# A nanobody on a helical face of ATP synthase subunit beta

The surface this nanobody covers is built from helices. It is rich in lysine, arginine and glutamate, with a few nonpolar side chains among them. It belongs to the beta subunit of a sodium ion specific ATP synthase from Bacillota, and the sequence used may be just one domain of that protein.

Target: MGKEHYETAREVQRYLQKYNELQDIIAILGMDELSDEDKKIVSRARKMIRFLAQPMFVAEKFTGMAGVYVRREDTVRGFKEILSGKHDDLPEAAFYNVGTIEDAVKKAETL

Starting nanobody: QVQLQESGGGLVQAGGSLRLSCAASGRISSSYGMGWFRQAPGKEREFVTAISSDGSSTNYADSVKGRFTISRDNAKNTAYLQMNSLKPEDTAVYYCAGGFGSIASDDDFYDYWGQGTQVTVSS

Numbering runs sequentially along each chain, without an antibody scheme. At the outset, the binder's CDR3 loop makes most of the contacts, with some help from CDR1. Each step mutates the working design, the best so far, and is compared with it. Every structure and outcome here comes from prediction, and none from laboratory measurement.

## Aromatic contacts in CDR3 and CDR1

Step 1 makes p.Phe100Asn and p.Phe109Asn, and the variant ranks far lower. The binder's Phe100 lies against target Arg14, Tyr15, Lys18 and Ile41, while Phe109 rests on target Thr8, Glu11, Lys80 and Leu83. With both replaced, no reliable binding pose emerges. Even charged side chains have hydrocarbon stems, which small, polar asparagine probably covers poorly.

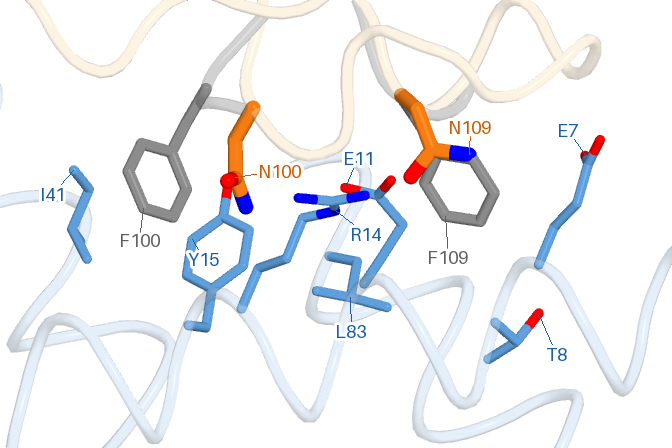
Binder p.Phe100Asn and p.Phe109Asn overlaid on the earlier pose near target Glu11, Arg14, Tyr15 and Leu83, with old side chains gray, new ones orange and target residues blue. Throughout, dashed lines are the polar contacts of just the one model drawn; the discussion ignores those that don't recur across predictions.

Step 2, p.Ser29Trp with p.Tyr112His, scores below the working design. Binder Ser29 has no stable contact, but Tyr112 hydrogen bonds to target Glu37 and Lys40 and leans on Glu37. The variant's placement is uncertain. Histidine may be too short for those bonds, or the tryptophan may be responsible.

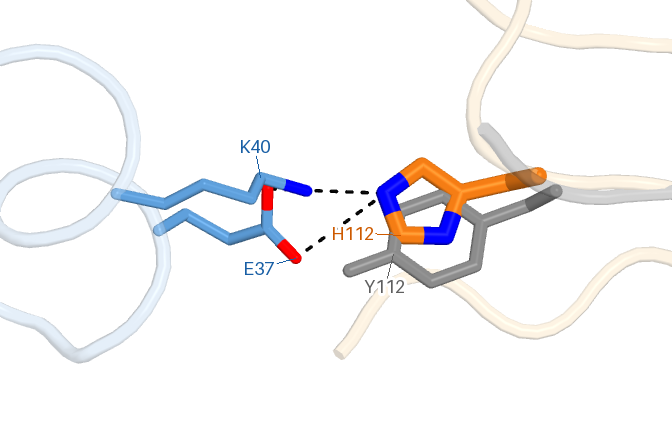
Binder p.Tyr112His beside target Glu37 and Lys40.

With p.Tyr32Phe and p.Gly101Ala in step 3, the modelled interaction gets stronger. Without its hydroxyl, binder residue 32 gives up its hydrogen bond and packing with target Glu37. Gly101 had a backbone hydrogen bond to target Arg14, whereas Ala101 only grazes Glu11 and Arg14.

The neighboring contacts shift too. Binder Phe100 now makes the backbone bond to Arg14, Ser102 settles against that arginine, and the Asp106 backbone bonds to target Glu7. Binder Ser102 and Ser105 lose hydrogen bonds to target Glu11 and Lys3, respectively, and Ala104 eases off Glu7. Alanine, being less flexible than glycine, may favor a better-fitting loop shape, though neither mutation is tested alone. Both are carried forward.

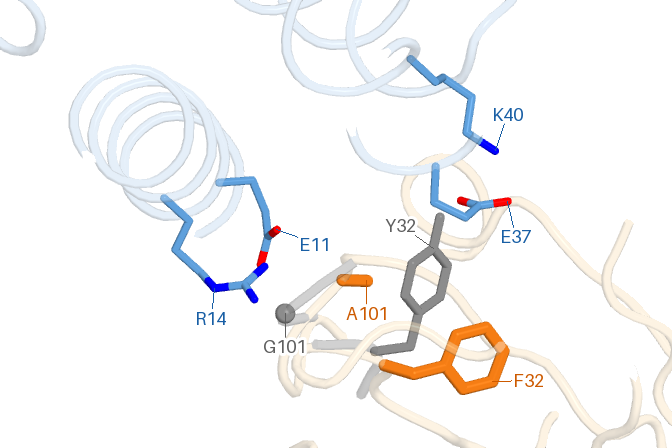
Binder p.Tyr32Phe and p.Gly101Ala with target Glu11, Arg14, Glu37 and Lys40.

In step 4, p.Phe109Tyr underperforms by a wide margin in silico. The binder's Phe109 sits among target Glu7, Thr8, Glu11, Lys80 and Leu83, and one added hydroxyl is enough to leave the pose undefined. The site seems to need a nonpolar ring of closely matched size.

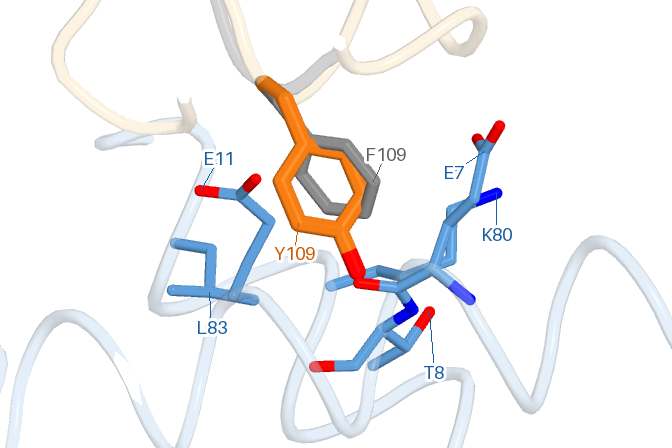
Binder p.Phe109Tyr overlaid on the earlier pose among target Glu7, Thr8, Glu11, Lys80 and Leu83.

## The middle of CDR3 and its neighbors

Step 5 introduces p.Ala104Arg, which scores far below the working design. Binder Ala104 only brushes target Glu7 and Glu11. Arginine could in principle pair with either, yet no dependable pose is found. There may be too little room for a long side chain, which would also bring positive charge near target Arg10.

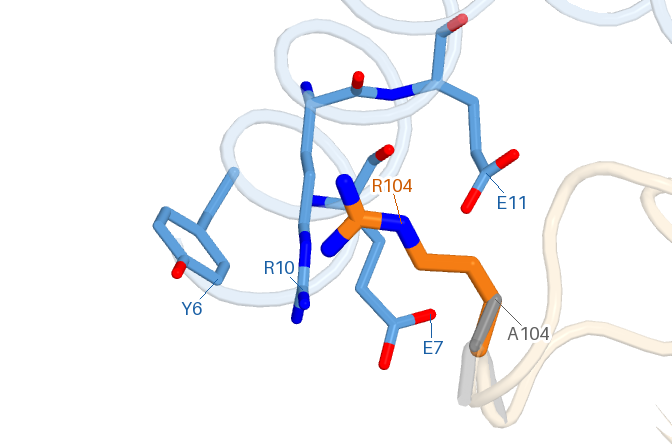
Binder p.Ala104Arg overlaid on the earlier pose near target Tyr6, Glu7, Arg10 and Glu11.

Step 6 combines p.Ser102Trp and p.Phe109Trp, and the modelled interaction gets much weaker. Binder Ser102 rests on target Arg14, and Phe109 fills the site between target Thr8 and Leu83. Neither contact can be placed reliably in the variant. Since tyrosine already fares badly at 109, the still larger tryptophan there could explain the result, leaving position 102 unjudged.

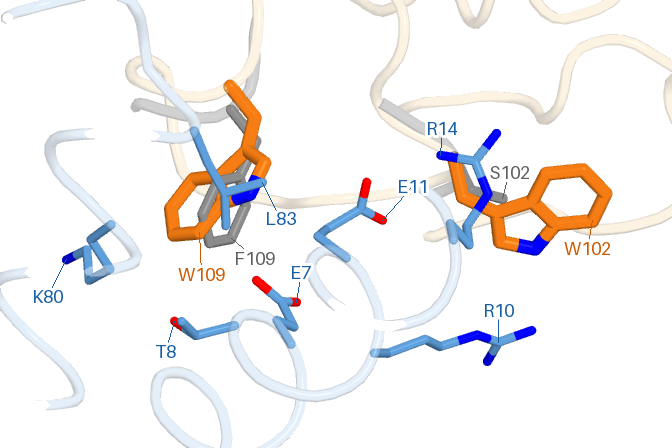
Binder p.Ser102Trp and p.Phe109Trp with target Arg10, Glu11, Arg14, Lys80 and Leu83.

The mutation in step 7, p.Ser105Ile, ranks far lower. Binder Ser105 holds target Glu7 through both backbone and side-chain hydrogen bonds. Isoleucine offers branched hydrocarbon where a hydroxyl meets a carboxylate, a likely reason that the pose becomes uncertain.

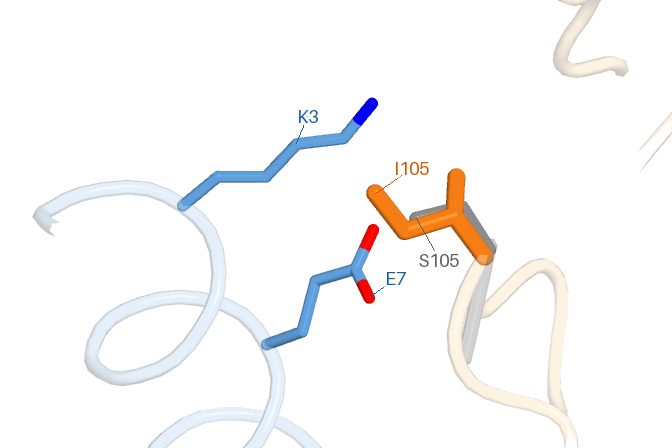
Binder p.Ser105Ile overlaid on the earlier pose beside target Lys3 and Glu7.

Step 8 brings together p.Phe100Trp, p.Ala101Gly and p.Ser102Asp, and the result scores far below the working design. All three binder positions adjoin target Arg14, and the variant has no clear pose. Tryptophan may overfill the space beside target Tyr15 and Ile41, while glycine undoes part of step 3. The individual effects cannot be separated.

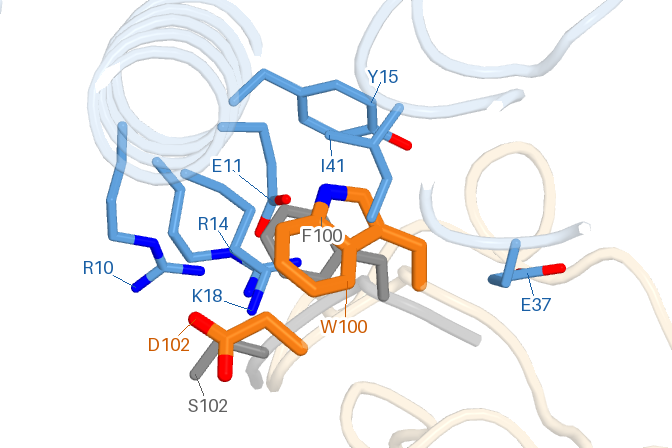
Binder p.Phe100Trp and p.Ser102Asp near target Arg10, Arg14, Tyr15 and Ile41.

In step 9, p.Arg27His and p.Ser105Tyr underperform heavily in silico. Binder Arg27 merely skims target Ser35 and Glu37, so suspicion for the unsettled pose falls more on position 105. Tyrosine has a hydroxyl, but probably holds it too far out to reproduce serine's bond to target Glu7.

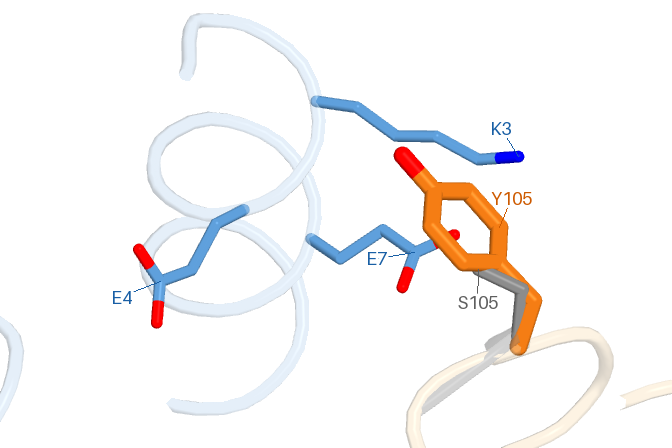
Binder p.Ser105Tyr overlaid on the earlier pose near target Lys3, Glu4 and Glu7.

Step 10 makes p.Ser105Gly alone, and the design ranks far lower. Glycine cannot crowd target Glu7, yet the pose is again unresolved. It removes the hydroxyl and loosens the backbone. Taken together, the substitutions at binder position 105 suggest a need for a short hydrogen-bonding side chain.

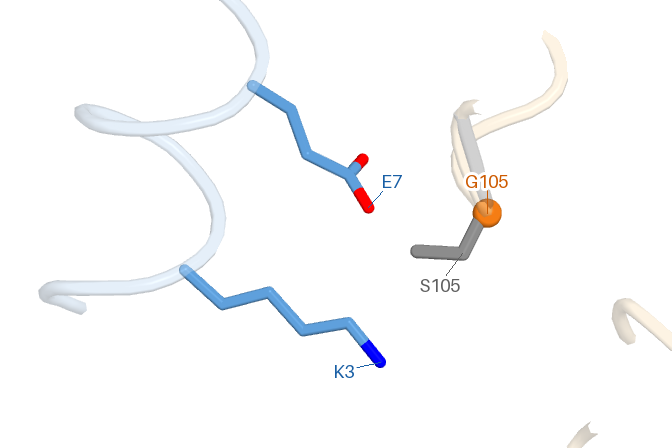
Binder p.Ser105Gly overlaid on the earlier pose beside target Lys3 and Glu7.

With p.Phe100Thr in step 11, the modelled interaction weakens sharply. Threonine could still offer a backbone bond to target Arg14, but it cannot span Tyr15, Lys18 and Ile41 as the ring does, and no firm pose results. This single mutation shows that binder Phe100 matters to the prediction in its own right.

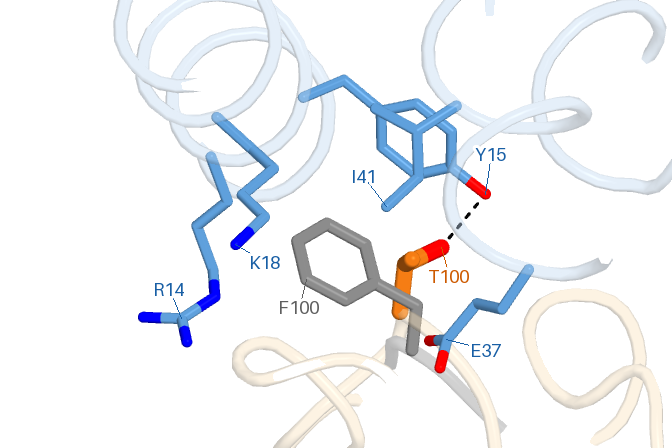
Binder p.Phe100Thr with target Arg14, Tyr15, Lys18 and Ile41.

## The edges of the interface

Step 12, p.Ser31Ile, scores far below the working design. Binder Ser31 has only glancing contact with target Arg14 and Lys18, which does little to explain why the variant lacks a clear pose. A branched, nonpolar group may fit poorly at this charged rim.

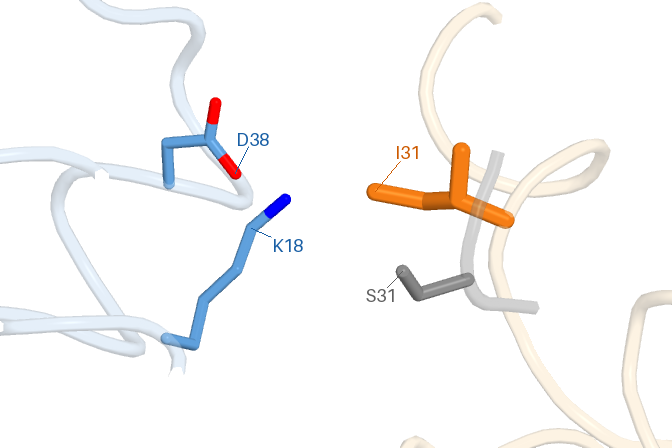
Binder p.Ser31Ile overlaid on the earlier pose near target Lys18 and Asp38.

In step 13, p.Ile103Trp also ranks far lower. Binder Ile103 hardly reaches target Arg10, and although tryptophan can stack on arginine, the variant is not placed reliably. The contacts offer no explanation; the bulky ring might disturb the loop itself.

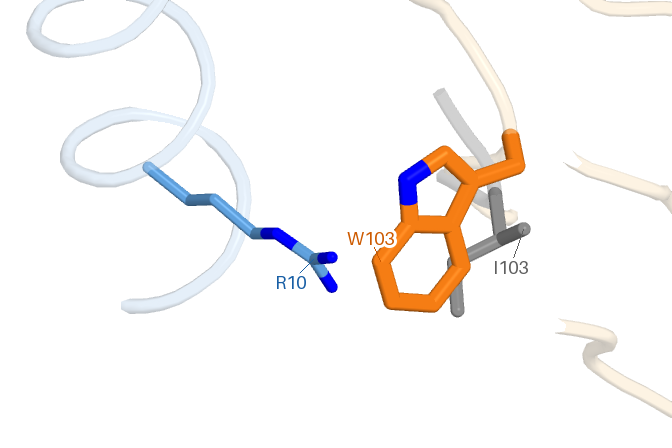
Binder p.Ile103Trp overlaid on the earlier pose beside target Arg10.

Step 14 applies p.Ala101Gly, p.Ile103Pro and p.Asp108Pro, and the modelled interaction gets much weaker. Binder residues 101 and 103 touch the target lightly, but Asp108 forms a salt bridge with target Lys80 and rests on Ser84. Proline removes that charge, and all three mutations alter backbone freedom. Either effect could account for the uncertain pose.

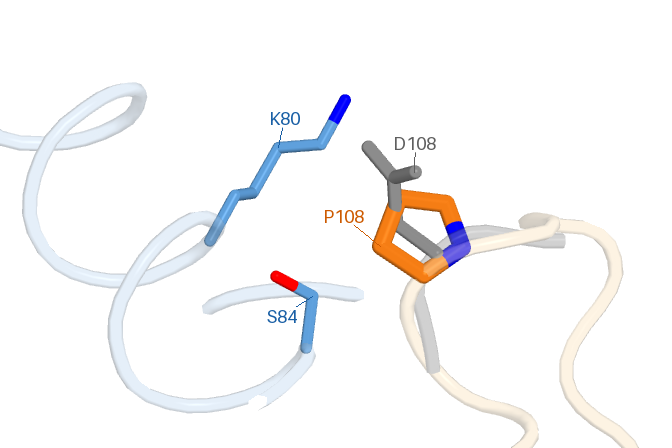
Binder p.Asp108Pro overlaid on the earlier pose near target Lys80 and Ser84.

The pair in step 15, p.Arg27Ser and p.Tyr112Phe, underperforms greatly in silico, with no settled pose. Phenylalanine keeps the ring of binder Tyr112 but lacks the hydroxyl for bonding to target Glu37 and Lys40. That is a plausible cause, although losing binder Arg27 near Glu37 may also count.

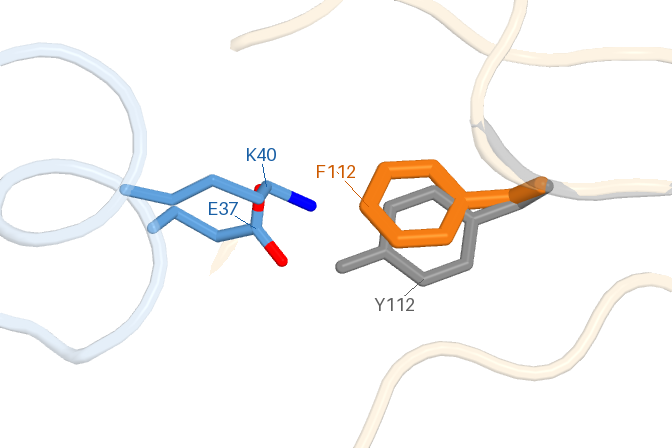
Binder p.Tyr112Phe overlaid on the earlier pose beside target Glu37 and Lys40.

Step 16 makes p.Ala104Lys and p.Asp111Glu, and the variant ranks far lower. Binder Asp111 forms salt bridges with target Lys40 and Arg44 while lying near the like-charged Glu37. Glutamate keeps the charge but adds length, which could upset that balance. Lysine at 104, however, echoes the long cation of step 5 and might alone explain the unreliable pose.

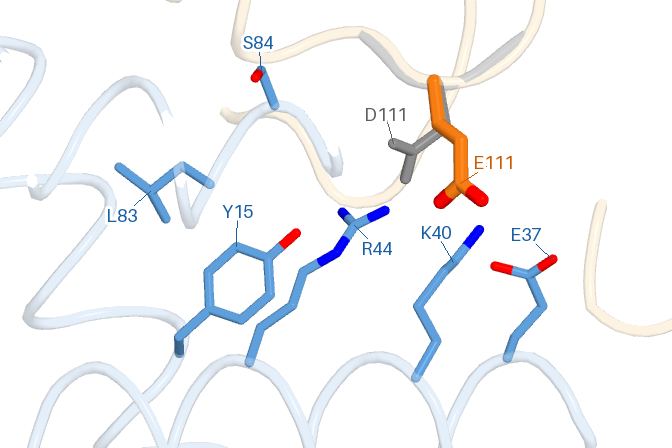
Binder p.Asp111Glu overlaid on the earlier pose near target Glu37, Lys40 and Arg44.

## Along the helix from Glu4 to Arg14 of the target

Step 17 combines p.Ser102Asp, p.Asp106Thr and p.Asp107Ser, and the variant outperforms the working design in silico. Binder Asp102 stays against target Arg14 and adds a salt bridge with Arg10. At binder position 106, threonine gives up the salt bridge to target Lys80 but removes a negative charge near Glu4. It also keeps the backbone bond to Glu7 and adds a side-chain bond to it. Binder residue 107 has no stable contact before or after.

Charges appear better matched, though no single mutation can take the credit. All three are kept. The aspartate at 102 was also present in step 8, a reminder that a combination's result need not apply to each member.

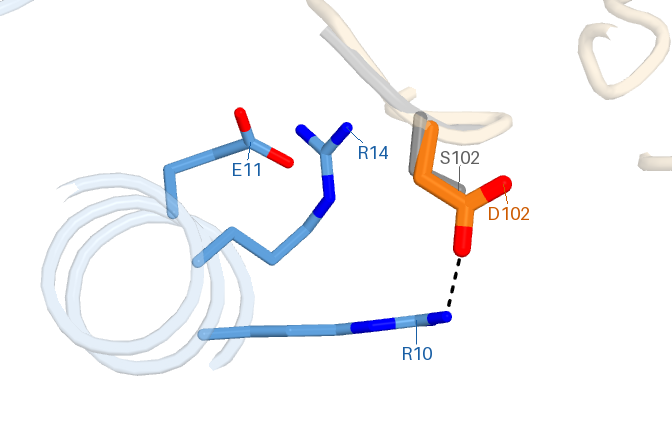
Binder p.Ser102Asp with target Arg10, Glu11 and Arg14.

In step 18, p.Asp102Phe scores above the working design and is carried forward. The salt bridge disappears, but binder Phe102 lies against both target Arg10 and Arg14, and its backbone hydrogen bonds to Arg10 and Glu11. An aromatic face suits arginine's flat, charged head and hydrocarbon stem. Here that packing and the new backbone bonds apparently outweigh an exposed ion pair.

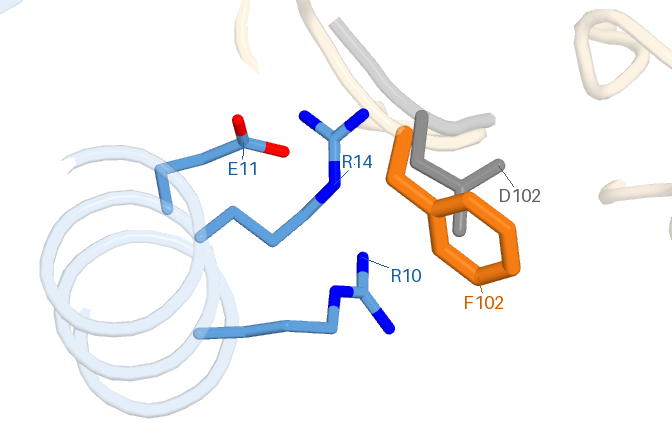
Binder p.Asp102Phe with target Arg10, Glu11 and Arg14.

With p.Asn59Gly, p.Thr106Arg and p.Tyr112Arg in step 19, the modelled interaction gets much weaker and the pose becomes uncertain. Binder Asn59, in CDR2, only brushes target Lys3 and Glu7. The arginines replace hydroxyl-bearing residues that bond to target Glu7 and Glu37, and they bring positive charge toward target Lys80 and Lys40. Either could be costly.

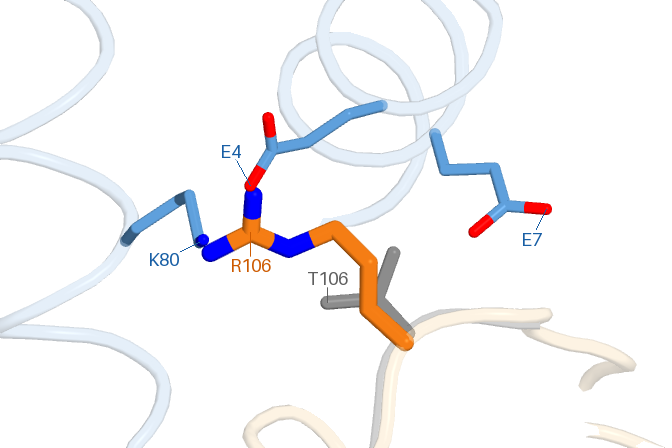
Binder p.Thr106Arg overlaid on the earlier pose near target Glu4, Glu7 and Lys80.

## The interface as a whole

The best design is the one from step 18. Relative to the start it carries p.Tyr32Phe, p.Gly101Ala, p.Ser102Phe, p.Asp106Thr and p.Asp107Ser. It ranks far higher than the starting nanobody, though confidence in its predicted interface is only moderate.

Final nanobody: QVQLQESGGGLVQAGGSLRLSCAASGRISSSFGMGWFRQAPGKEREFVTAISSDGSSTNYADSVKGRFTISRDNAKNTAYLQMNSLKPEDTAVYYCAGGFAFIASTSDFYDYWGQGTQVTVSS

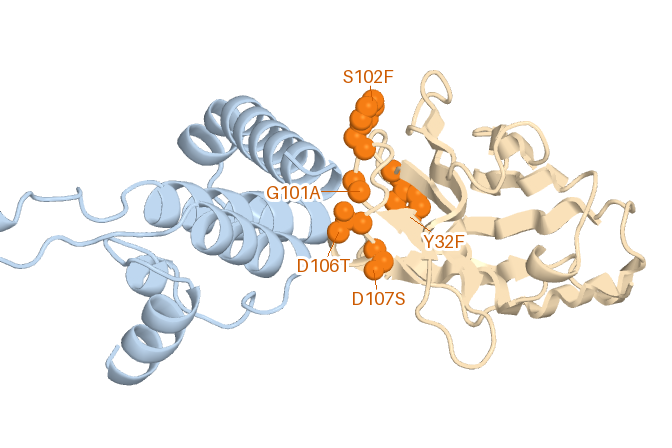
The whole final complex, with the target pale blue, the binder pale orange and side chains that differ from the start as orange spheres.

The predictions favor a CDR3 that lays phenylalanines on this charged surface. Binder Phe100 covers target Arg14, Tyr15, Lys18 and Ile41, Phe102 covers target Arg10 and Arg14, and Phe109 fits among target Glu7, Thr8, Glu11, Lys80 and Leu83. Single mutations support each of these choices.

Around the rings, the favored design offers short hydroxyl side chains, Ser105 and Thr106, to target Glu7. Its Asp108 pairs with target Lys80, Asp111 with target Lys40 and Arg44, and Tyr112 bonds to target Glu37 and Lys40. Of these, only Ser105 is tested in isolation.

The predictions argue against shrinking binder residue 100, enlarging 109, replacing the serine at 105, or putting a long cation at 104. They also disfavor added bulk at 31 and 103, even though those positions make little contact with the target.